Editing a minibinder against an Actinomycetes fibronectin type-III domain-containing protein

Target sequence, possibly one domain of the protein: MTVVKSLDTPPAVGNFDDTVLVQISSASYTEGVPEVGVTFVAPTSGRVLITIGGGLRDNGANATRVFMAPQVFEDDSDGTVVLSPTVGQYGIGSAGEQSEFMYYSRTSLLSDLTPGRVYYARVMHQTSNTPGSPTADIACREITVSPA

Starting binder sequence: MSYSEEFIQRFIDGLEKIFPKSALADLENLSEDNAEFKRLVESFLAWIPDVDEDDLIEALLERAQ

Co-folded model of the target and the binder:
């Protein structure tokens, strides 16, 4: 096995997808297609920094706020949820009335993980409402996890 | 014995949920050919610095028996 430890900094892990999700309308958090997530191992501290990002817009036709937030599981997406997506904590959201993509990012601390255990983190998204003619889009979904 | 055995066993428990038993039994091929496995092992060794790679390898081989 070849390890890139020559920089003396534990590597962050992450995932990115440039598929534009168009006309999203779920007012409950969902993972989208493709799913954007990363499997990681909890460090000895039991703490990680999670950074999520994406471009959000409502195209102006029906002012709909767009939200993203991380969700974290033990092991894989069938495992126990250790972080649920929420609007206010760990998440990002559009301001509304955004006809063009605006790019947002947020870093948050997740504590009390079990050192050495495998976890799965993914970005989730939702909208503020479910209009009959959905206008909300998300681009460039990204997540990174680094030891804290 | 060492604190690292506990970390190793937790990690292997997680790997067994991600990779089929037959893949883990063929550790040489998995180590050479599977990018996700390589990344997870690299992350484990980097993020859990108390663990010796040789001890992880021995534990993986023992589980395959």
């Amino acid at each position: 096995m070849t390890v890139v430890k020559s920089l003396d900094t534990p590597p962050a892990v992450g995932n990115f997808d440039d598929t534009v999700l168009v006309q999203i309308s779920s007012a409950s958090y969902t993972e989208g297609v493709p799913e954007v997530g990363v499997t990681f191992v909890a460090p000895t501290s039991g703490r990680v920094l999670i950074t999520i990002g994406g471009g959000l817009r409502d195209n102006g036709a029906n002012a709909t706020r767009v939200f993203m937030a991380p969700q974290v599981f033990e092991d894989d997406s069938d495992g126990t949820v250790v972080l649920s997506p929420t609007v206010g904590q760990y998440g990002i959201g559009s301001a509304g009335e955004q006809s063009e993509f605006m790019y947002y990012s947020r870093t948050s601390l997740l504590s009390d993980l079990t050192p050495g255990r495998v976890y799965y983190a993914r970005v989730m998204h939702q909208t503020s409402n479910t209009p009959g003619s959905p206008t909300a889009d998300i681009a460039c979904r990204e997540i990174t996890v680094s030891p804290a | 014995m060492s604190y690292s055995e506990e970390f190793i066993q937790r990690f292997i428990d997680g790997l067994e949920k991600i990779f089929p038993k037959s893949a883990l039994a063929d550790l040489e091929n998995l180590s050479e050919d599977n990018a996700e496995f390589k990344r997870l092992v690299e992350s484990f060794l980097a993020w859990i610095p108390d663990v010796d790679e040789d001890d992880l390898i021995e534990a993986l081989l023992e589980r395959a028996q």

The site spans strands around target Val13, Thr39, Val41, Val118 and Val145, and loops carrying target Pro11, Pro43, Thr44, Asp75 and Pro115. The 65-residue binder meets it mainly through helices 1 and 4. Every structure and effect described here is computed, not measured. Each step edits the current lead, initially the starting binder, and residues belong to the binder unless marked as the target's.

Step 1. Problem: Does p.Glu53Met improve predicted recognition of the target? Solution: No, predicted recognition worsens. Glu53, in helix 5, packs against target Met1, whereas methionine finds no steady partner. The edit gives up a contact and a helix-friendly surface charge with no visible return, and is dropped.

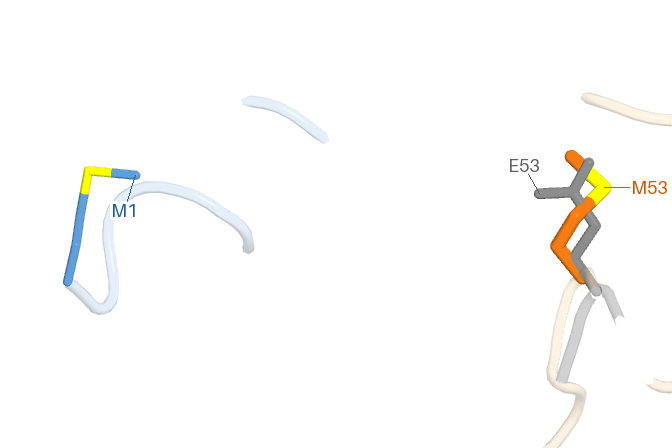
The p.Glu53Met edit beside target Met1, with the old side chain gray, the new one orange and target residues blue. The close-ups each come from a single predicted structure, whose polar contacts are dashed; the text counts only contacts that most of the models share.

Step 2. Problem: Does p.Ile48Val leave predicted affinity intact? Solution: No, predicted affinity actually increases. In the loop after helix 4, Ile48 rests against target Pro43, Thr44 and Gly116, and valine keeps only the Thr44 contact. Fewer contacts do not explain a gain, though a side chain one carbon smaller may settle more easily between the target's loops. This variant becomes the current lead.

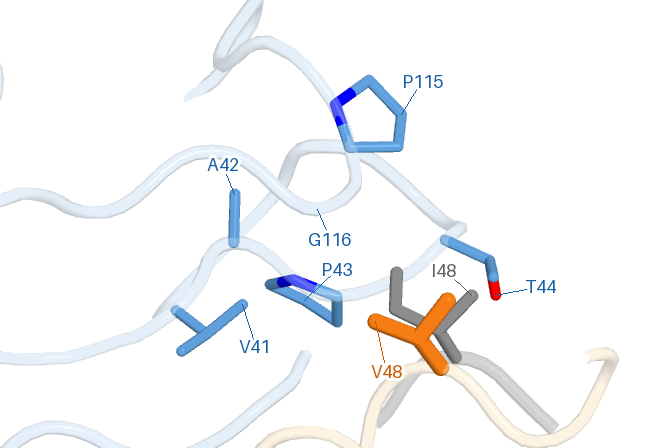
The p.Ile48Val edit with target Pro43, Thr44 and Gly116.

Step 3. Problem: Determine whether modelled binding rises after p.Glu36Tyr. Solution: No, it falls sharply in the model. Glu36, in helix 4, only grazes target Thr39, yet with tyrosine the binder has no reliable placement. So faint a contact cannot account for the loss, and the edit is discarded.

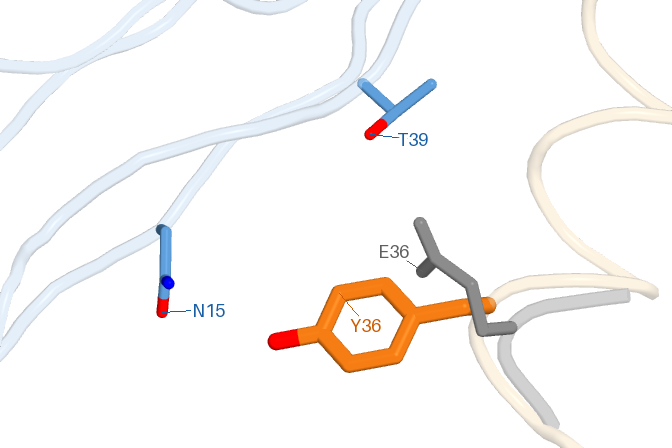
The p.Glu36Tyr edit near target Asn15 and Thr39.

Step 4. Problem: With p.Phe7Thr + p.Arg10Thr + p.Glu36Gln + p.Phe44Tyr, would the binder be expected to hold the target more firmly? Solution: No, it is predicted to hold far less firmly. In helix 1, Thr7 still meets target Pro115, but Thr10 retains only target Arg117, losing the arginine's packing on target Thr114 and Gly116 and its hydrogen bond to the Pro115 backbone. Gln36 and Tyr44 keep their predecessors' contacts. Elsewhere, Tyr3 and Ala46 gain packing, while Arg39 loses its bond to the target Thr39 backbone and Trp47 leaves target Val41. The lost bonds may matter, but no single edit can be blamed. None is kept.

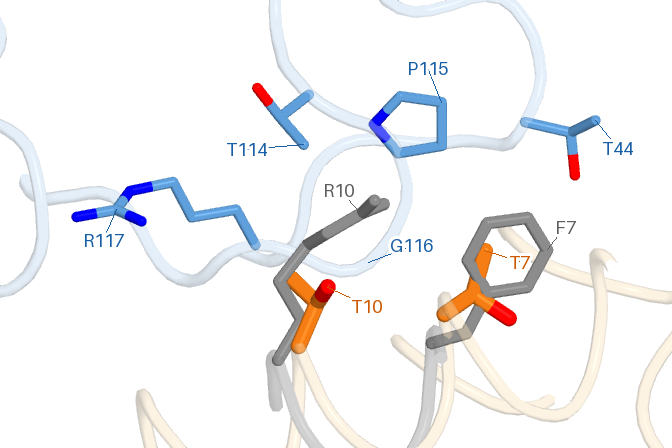
The p.Phe7Thr and p.Arg10Thr edits with target Thr114, Pro115, Gly116 and Arg117.

Step 5. Problem: Does p.Leu40Phe improve predicted recognition? Solution: No, predicted recognition becomes far worse. Leu40, in helix 4, lies against target Thr39, and the phenylalanine variant cannot be positioned with confidence. A rigid ring may fit poorly against this strand where a branched aliphatic side chain sits comfortably. Leucine stays.

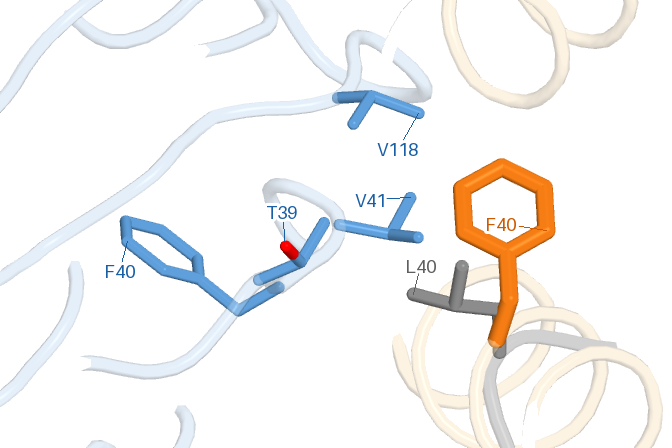
The p.Leu40Phe variant laid onto the earlier pose, with target Thr39, Phe40, Val41 and Val118.

Step 6. Problem: Does p.Arg10Tyr + p.Glu36Asp + p.Arg39Lys + p.Trp47Tyr leave predicted affinity intact? Solution: No, predicted affinity drops steeply. Tyr10 keeps only target Thr114 and forfeits the Pro115 hydrogen bond. Asp36 and Lys39 touch nothing steadily, so the arginine's hold on target Val13 and the Thr39 backbone is gone. At the end of helix 4, Tyr47 preserves the tryptophan's hydrogen bonds and reaches target Pro10, but no longer packs on target Pro11, Val13, Phe40, Val145 or Ser146. Ser43 picks up target Val41. The smaller ring plausibly underfills its site, although the four effects cannot be separated. The set is rejected.

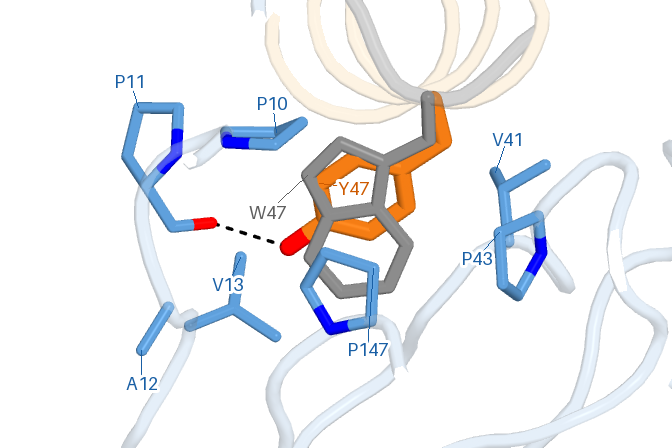
The p.Trp47Tyr edit among target Pro10, Pro11, Val13, Val41, Pro43 and Pro147.

Step 7. Problem: Determine whether modelled binding rises after p.Gly14Pro + p.Lys17Glu + p.Glu36Lys + p.Phe44Met. Solution: No, modelled binding falls a long way, and no trustworthy complex emerges. In the current lead, Gly14 skims target Asp75 and Val118, Lys17 lies against target Asp75, Glu36 grazes target Thr39, and Phe44 covers target Val41 and Gly116. Proline could break helix 1, and Glu17 could repel the target's aspartate, but neither cause is isolated. The current lead stands.

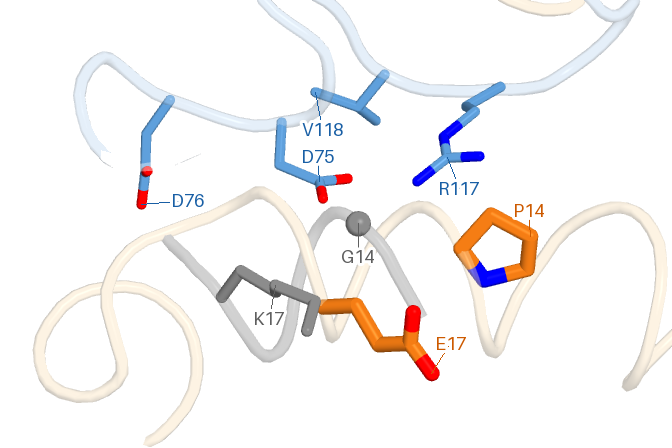
The variant with p.Gly14Pro and p.Lys17Glu laid onto the earlier pose, near target Asp75, Asp76, Arg117 and Val118.

Step 8. Problem: With p.Glu36Ala, would the binder be expected to grip more firmly? Solution: No, the predicted grip is far weaker, and the binder's placement is uncertain. Small alanine fares as poorly as large tyrosine, so crowding alone is an unlikely cause. The glancing contact with target Thr39 offers no explanation; perhaps glutamate supports the binder's own fold or charge balance. Glu36 remains.

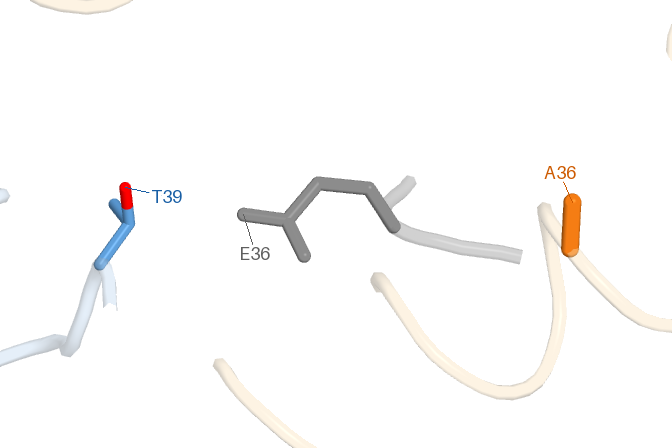
The p.Glu36Ala variant laid onto the earlier pose, beside target Thr39.

Step 9. Problem: Does p.Ala46Gly improve predicted recognition? Solution: No, predicted recognition worsens greatly. Ala46 brushes target Thr9, and glycine brushes target Pro10 instead, while neighbouring Trp47 loses its packing on target Pro11. Glycine favors helices much less than alanine does, so it may loosen the turn that presents the tryptophan. Alanine is retained.

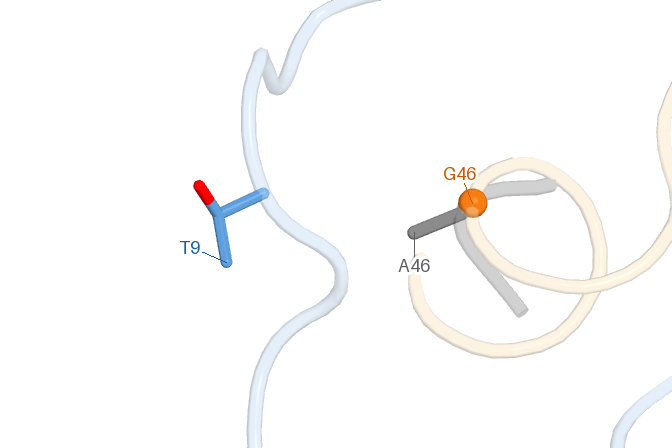
The p.Ala46Gly edit beside target Thr9.

Step 10. Problem: Does p.Gly14Ala leave predicted affinity intact? Solution: No, predicted affinity drops. Gly14 passes lightly over target Asp75 and Val118, while alanine's methyl group presses on Val118. The firmer contact brings no benefit, which suggests that helix 1 has little room for a side chain here. The edit is not kept.

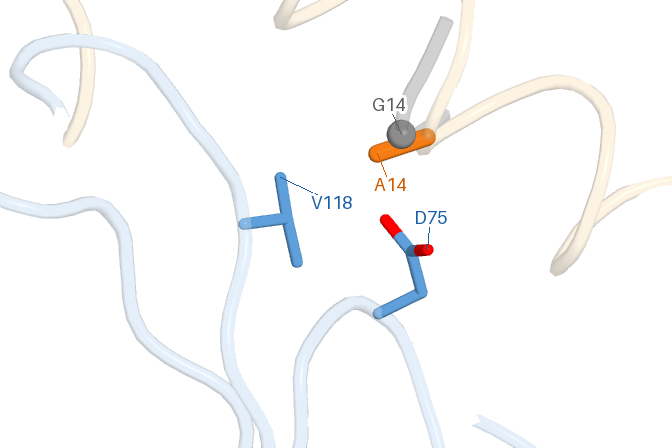
The p.Gly14Ala edit with target Asp75 and Val118.

Step 11. Problem: Determine whether modelled binding rises after p.Ile18Thr + p.Leu40Thr + p.Pro49Val + p.Asp50Glu. Solution: No, it falls heavily in the model, leaving no dependable arrangement to inspect. Beforehand, Ile18 in helix 1 just reaches target Thr39, Asp75 and Val118, Leu40 packs on target Thr39, and loop residues Pro49 and Asp50 skim target Thr44. Two polar threonines may weaken hydrophobic packing, and removing proline may slacken the loop, but their shares are unknown. All four are dropped.

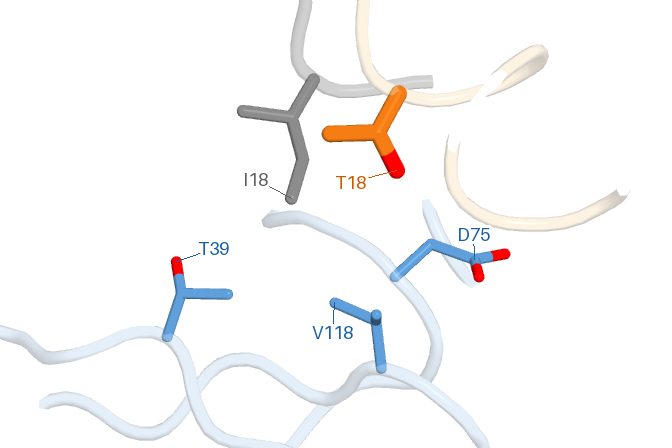
The variant with p.Ile18Thr laid onto the earlier pose, near target Thr39, Asp75 and Val118.

Step 12. Problem: With p.Lys17His + p.Leu40Lys + p.Val48Leu + p.Asp50Asn, would the binder be expected to hold on more firmly? Solution: No, far less firmly by prediction, with no convincing docked position. The replaced residues meet target Asp75 (Lys17), Thr39 (Leu40) and Thr44 (Val48 and, faintly, Asp50). Histidine is shorter than lysine and mostly uncharged, so it may suit the aspartate less well, and Lys40 risks burying a charge. Either could contribute. The current lead is unchanged.

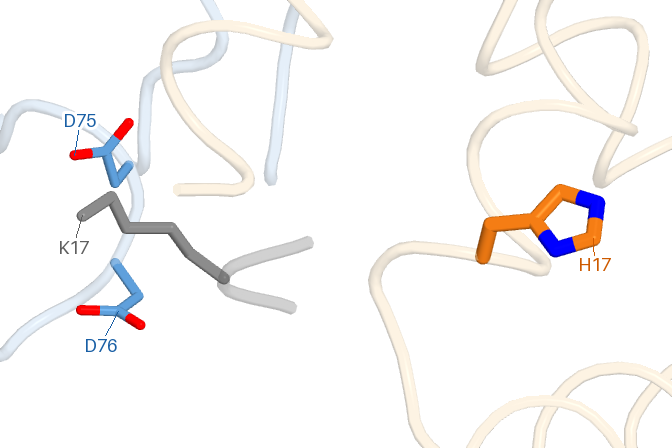
The variant with p.Lys17His laid onto the earlier pose, near target Asp75 and Asp76.

Step 13. Problem: Does p.Phe7Leu improve predicted recognition? Solution: Yes, predicted recognition improves. Both side chains pack on target Pro115, so the contacts alone do not reveal why. Leucine remains hydrophobic and is a good helix former, and it may fit the proline ring more easily. This variant, which also carries Val48, becomes the current lead.

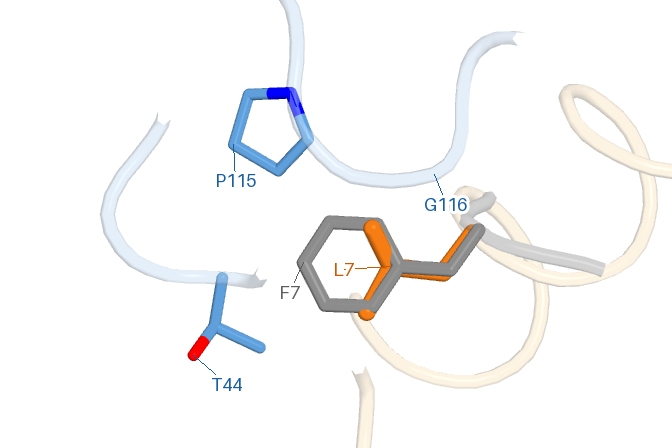
The p.Phe7Leu edit with target Thr44, Pro115 and Gly116.

Step 14. Problem: Does p.Ile18Leu + p.Ser43Thr + p.Asp50Glu + p.Asp54Glu leave predicted affinity intact? Solution: No, predicted affinity actually increases. Leu18 adds light touches on target Asp75 and Asp76 to those on Thr39 and Val118. In helix 4, Thr43 packs on target Val41, which serine only grazes, plausibly through its extra methyl group. The longer Glu50 packs against target Thr44 and hydrogen-bonds to it, while position 54, in helix 5, still has no steady partner. Phe11 gains a backbone hydrogen bond with target Gly116, and Arg10 loses packing on target Gly116 and Arg117. The credit belongs to the set, and all four enter the current lead.

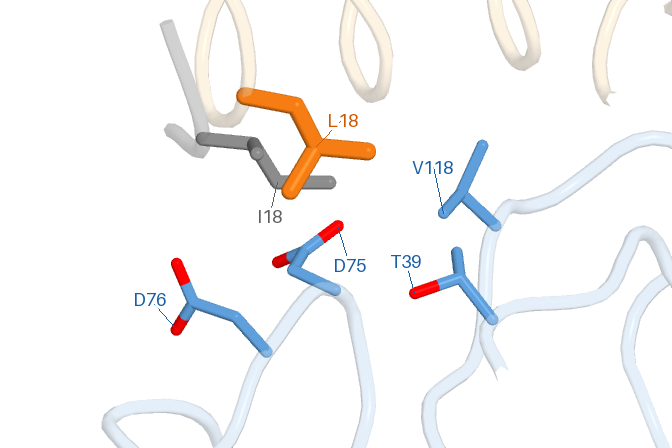
The p.Ile18Leu edit with target Thr39, Asp75, Asp76 and Val118.

Step 15. Problem: Determine whether modelled binding rises after p.Trp47Val. Solution: No, modelled binding falls sharply. Tryptophan spans target Val13, Phe40, Val41, Pro43, Val145, Ser146 and Pro147, with a backbone hydrogen bond to target Thr44. Valine meets only target Pro10, Pro43 and Pro115, and the binder shifts. Leu7 and Arg10 lose their hold on the target's Thr114–Pro115 loop, and Arg10 ends up near the like charge of target Arg117. New packing by Lys17 and Leu40 does not compensate. The large indole ring appears to anchor the whole binder, and it stays.

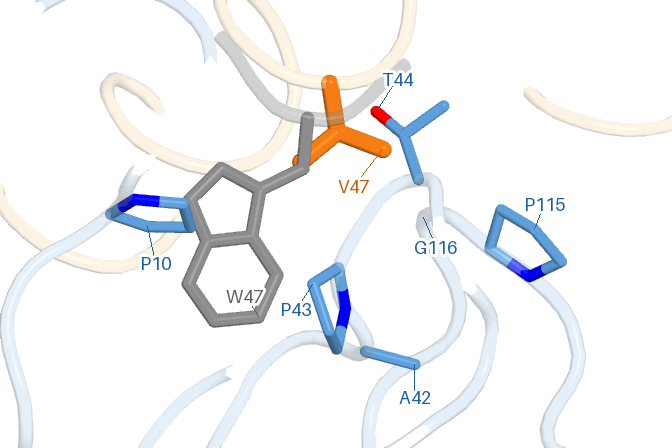
The p.Trp47Val edit, with the old binder laid onto the new pose, near target Pro10, Pro43, Thr44 and Pro115.

Step 16. Problem: With p.Glu50Gln, would the binder be expected to hold the target more firmly? Solution: No, it is predicted to hold about as firmly as before. Glutamine reproduces both the packing and the hydrogen bond with target Thr44, so the negative charge seems dispensable. The current lead keeps Glu50.

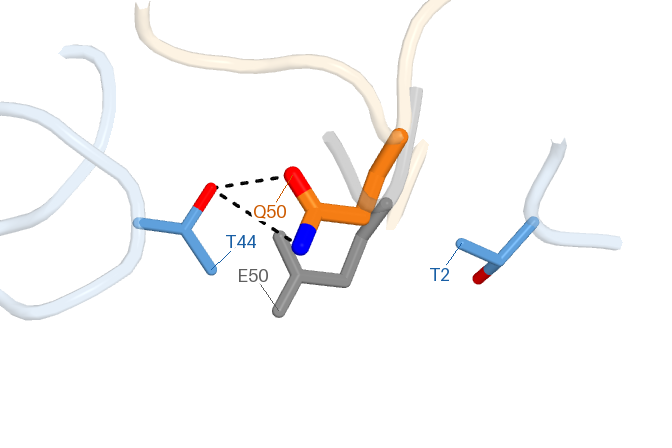
The p.Glu50Gln edit with target Thr2 and Thr44.

Step 17. Problem: Does p.Leu40Phe, now made in the current lead from step 14, improve predicted recognition? Solution: No, predicted recognition is again far worse. This time the ring has a definite position, touching target Phe40 and Val118 as well as Thr39. However, Thr43 loses target Val41, and Phe44 loses target Gly116. The ring seems to win its contacts by displacing its neighbours on helix 4, so leucine is retained.

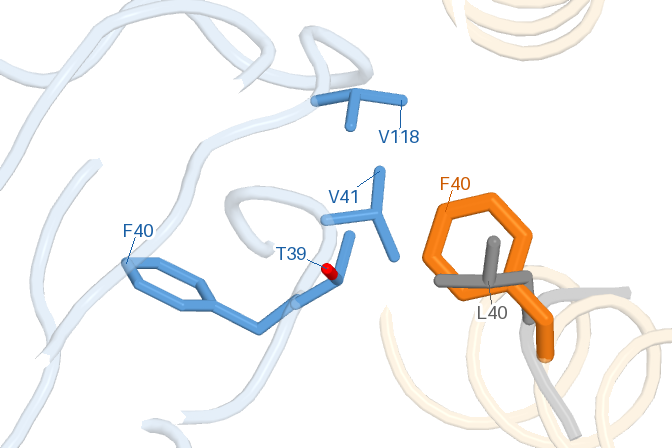
The p.Leu40Phe edit with target Thr39, Phe40, Val41 and Val118.

Step 18. Problem: Does p.Glu50Asp leave predicted affinity intact? Solution: Yes, predicted affinity is essentially intact. The shorter aspartate merely skims target Thr44 without the hydrogen bond, and Phe11 loses its backbone bond with target Gly116. Neither bond seems important, and since this edit undoes part of step 14, that gain probably comes from among the other three edits. Glu50 stays.

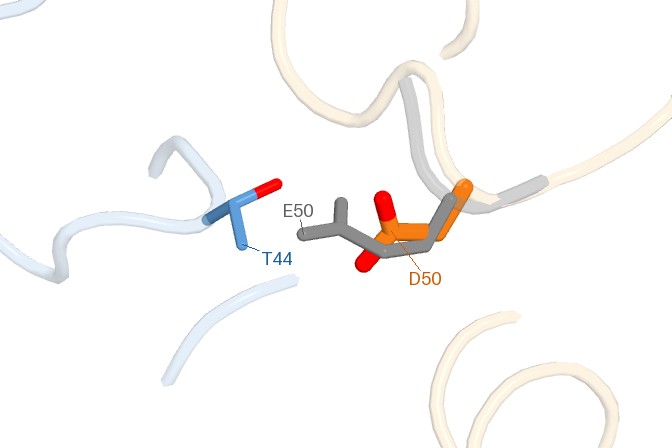
The p.Glu50Asp edit beside target Thr44.

The best design overall is the one from step 14, carrying p.Phe7Leu + p.Ile18Leu + p.Ser43Thr + p.Ile48Val + p.Asp50Glu + p.Asp54Glu. It is predicted to bind far better than the starting binder, with a confidently modelled interface.

Final binder sequence: MSYSEELIQRFIDGLEKLFPKSALADLENLSEDNAEFKRLVETFLAWVPEVDEEDLIEALLERAQ

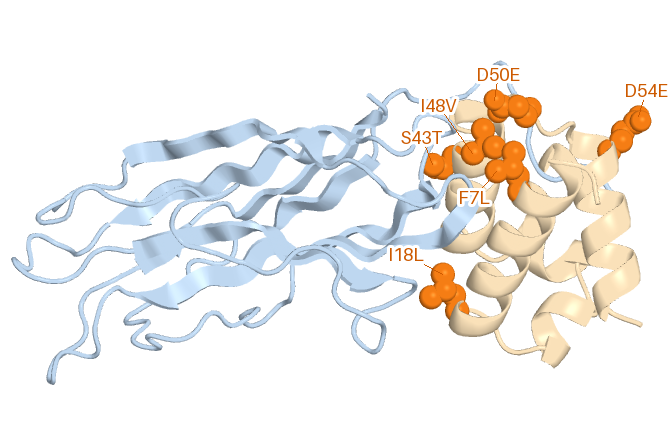
The whole final complex, with the target pale blue, the binder pale orange and side chains that differ from the start as orange spheres.

For this target, the predictions favor a tryptophan at binder position 47, covering the largely hydrophobic patch around target Val13, Val41, Pro43 and Pro147. Around it they favor moderately sized nonpolar side chains: Leu7 on target Pro115, Leu40 on target Thr39, Val48 by target Pro43 and Thr44, and Ala46 in the helix. Phe11 and Phe44 cover target Val41, and Leu18 and Thr43 belong to a favorable set. Arg10 and Arg39 bond to the target's backbone, and Lys17 forms a salt bridge with target Asp75, though none of these three is tested alone. Position 50 accepts glutamate, glutamine or aspartate.

The predictions disfavor shrinking Trp47, placing phenylalanine at 40 or glycine at 46, enlarging Gly14, and putting methionine at 53. They also favor keeping Glu36, for reasons its contacts do not show. Throughout, a side chain that fits without disturbing its neighbours appears to count for more than one that simply touches more of the target.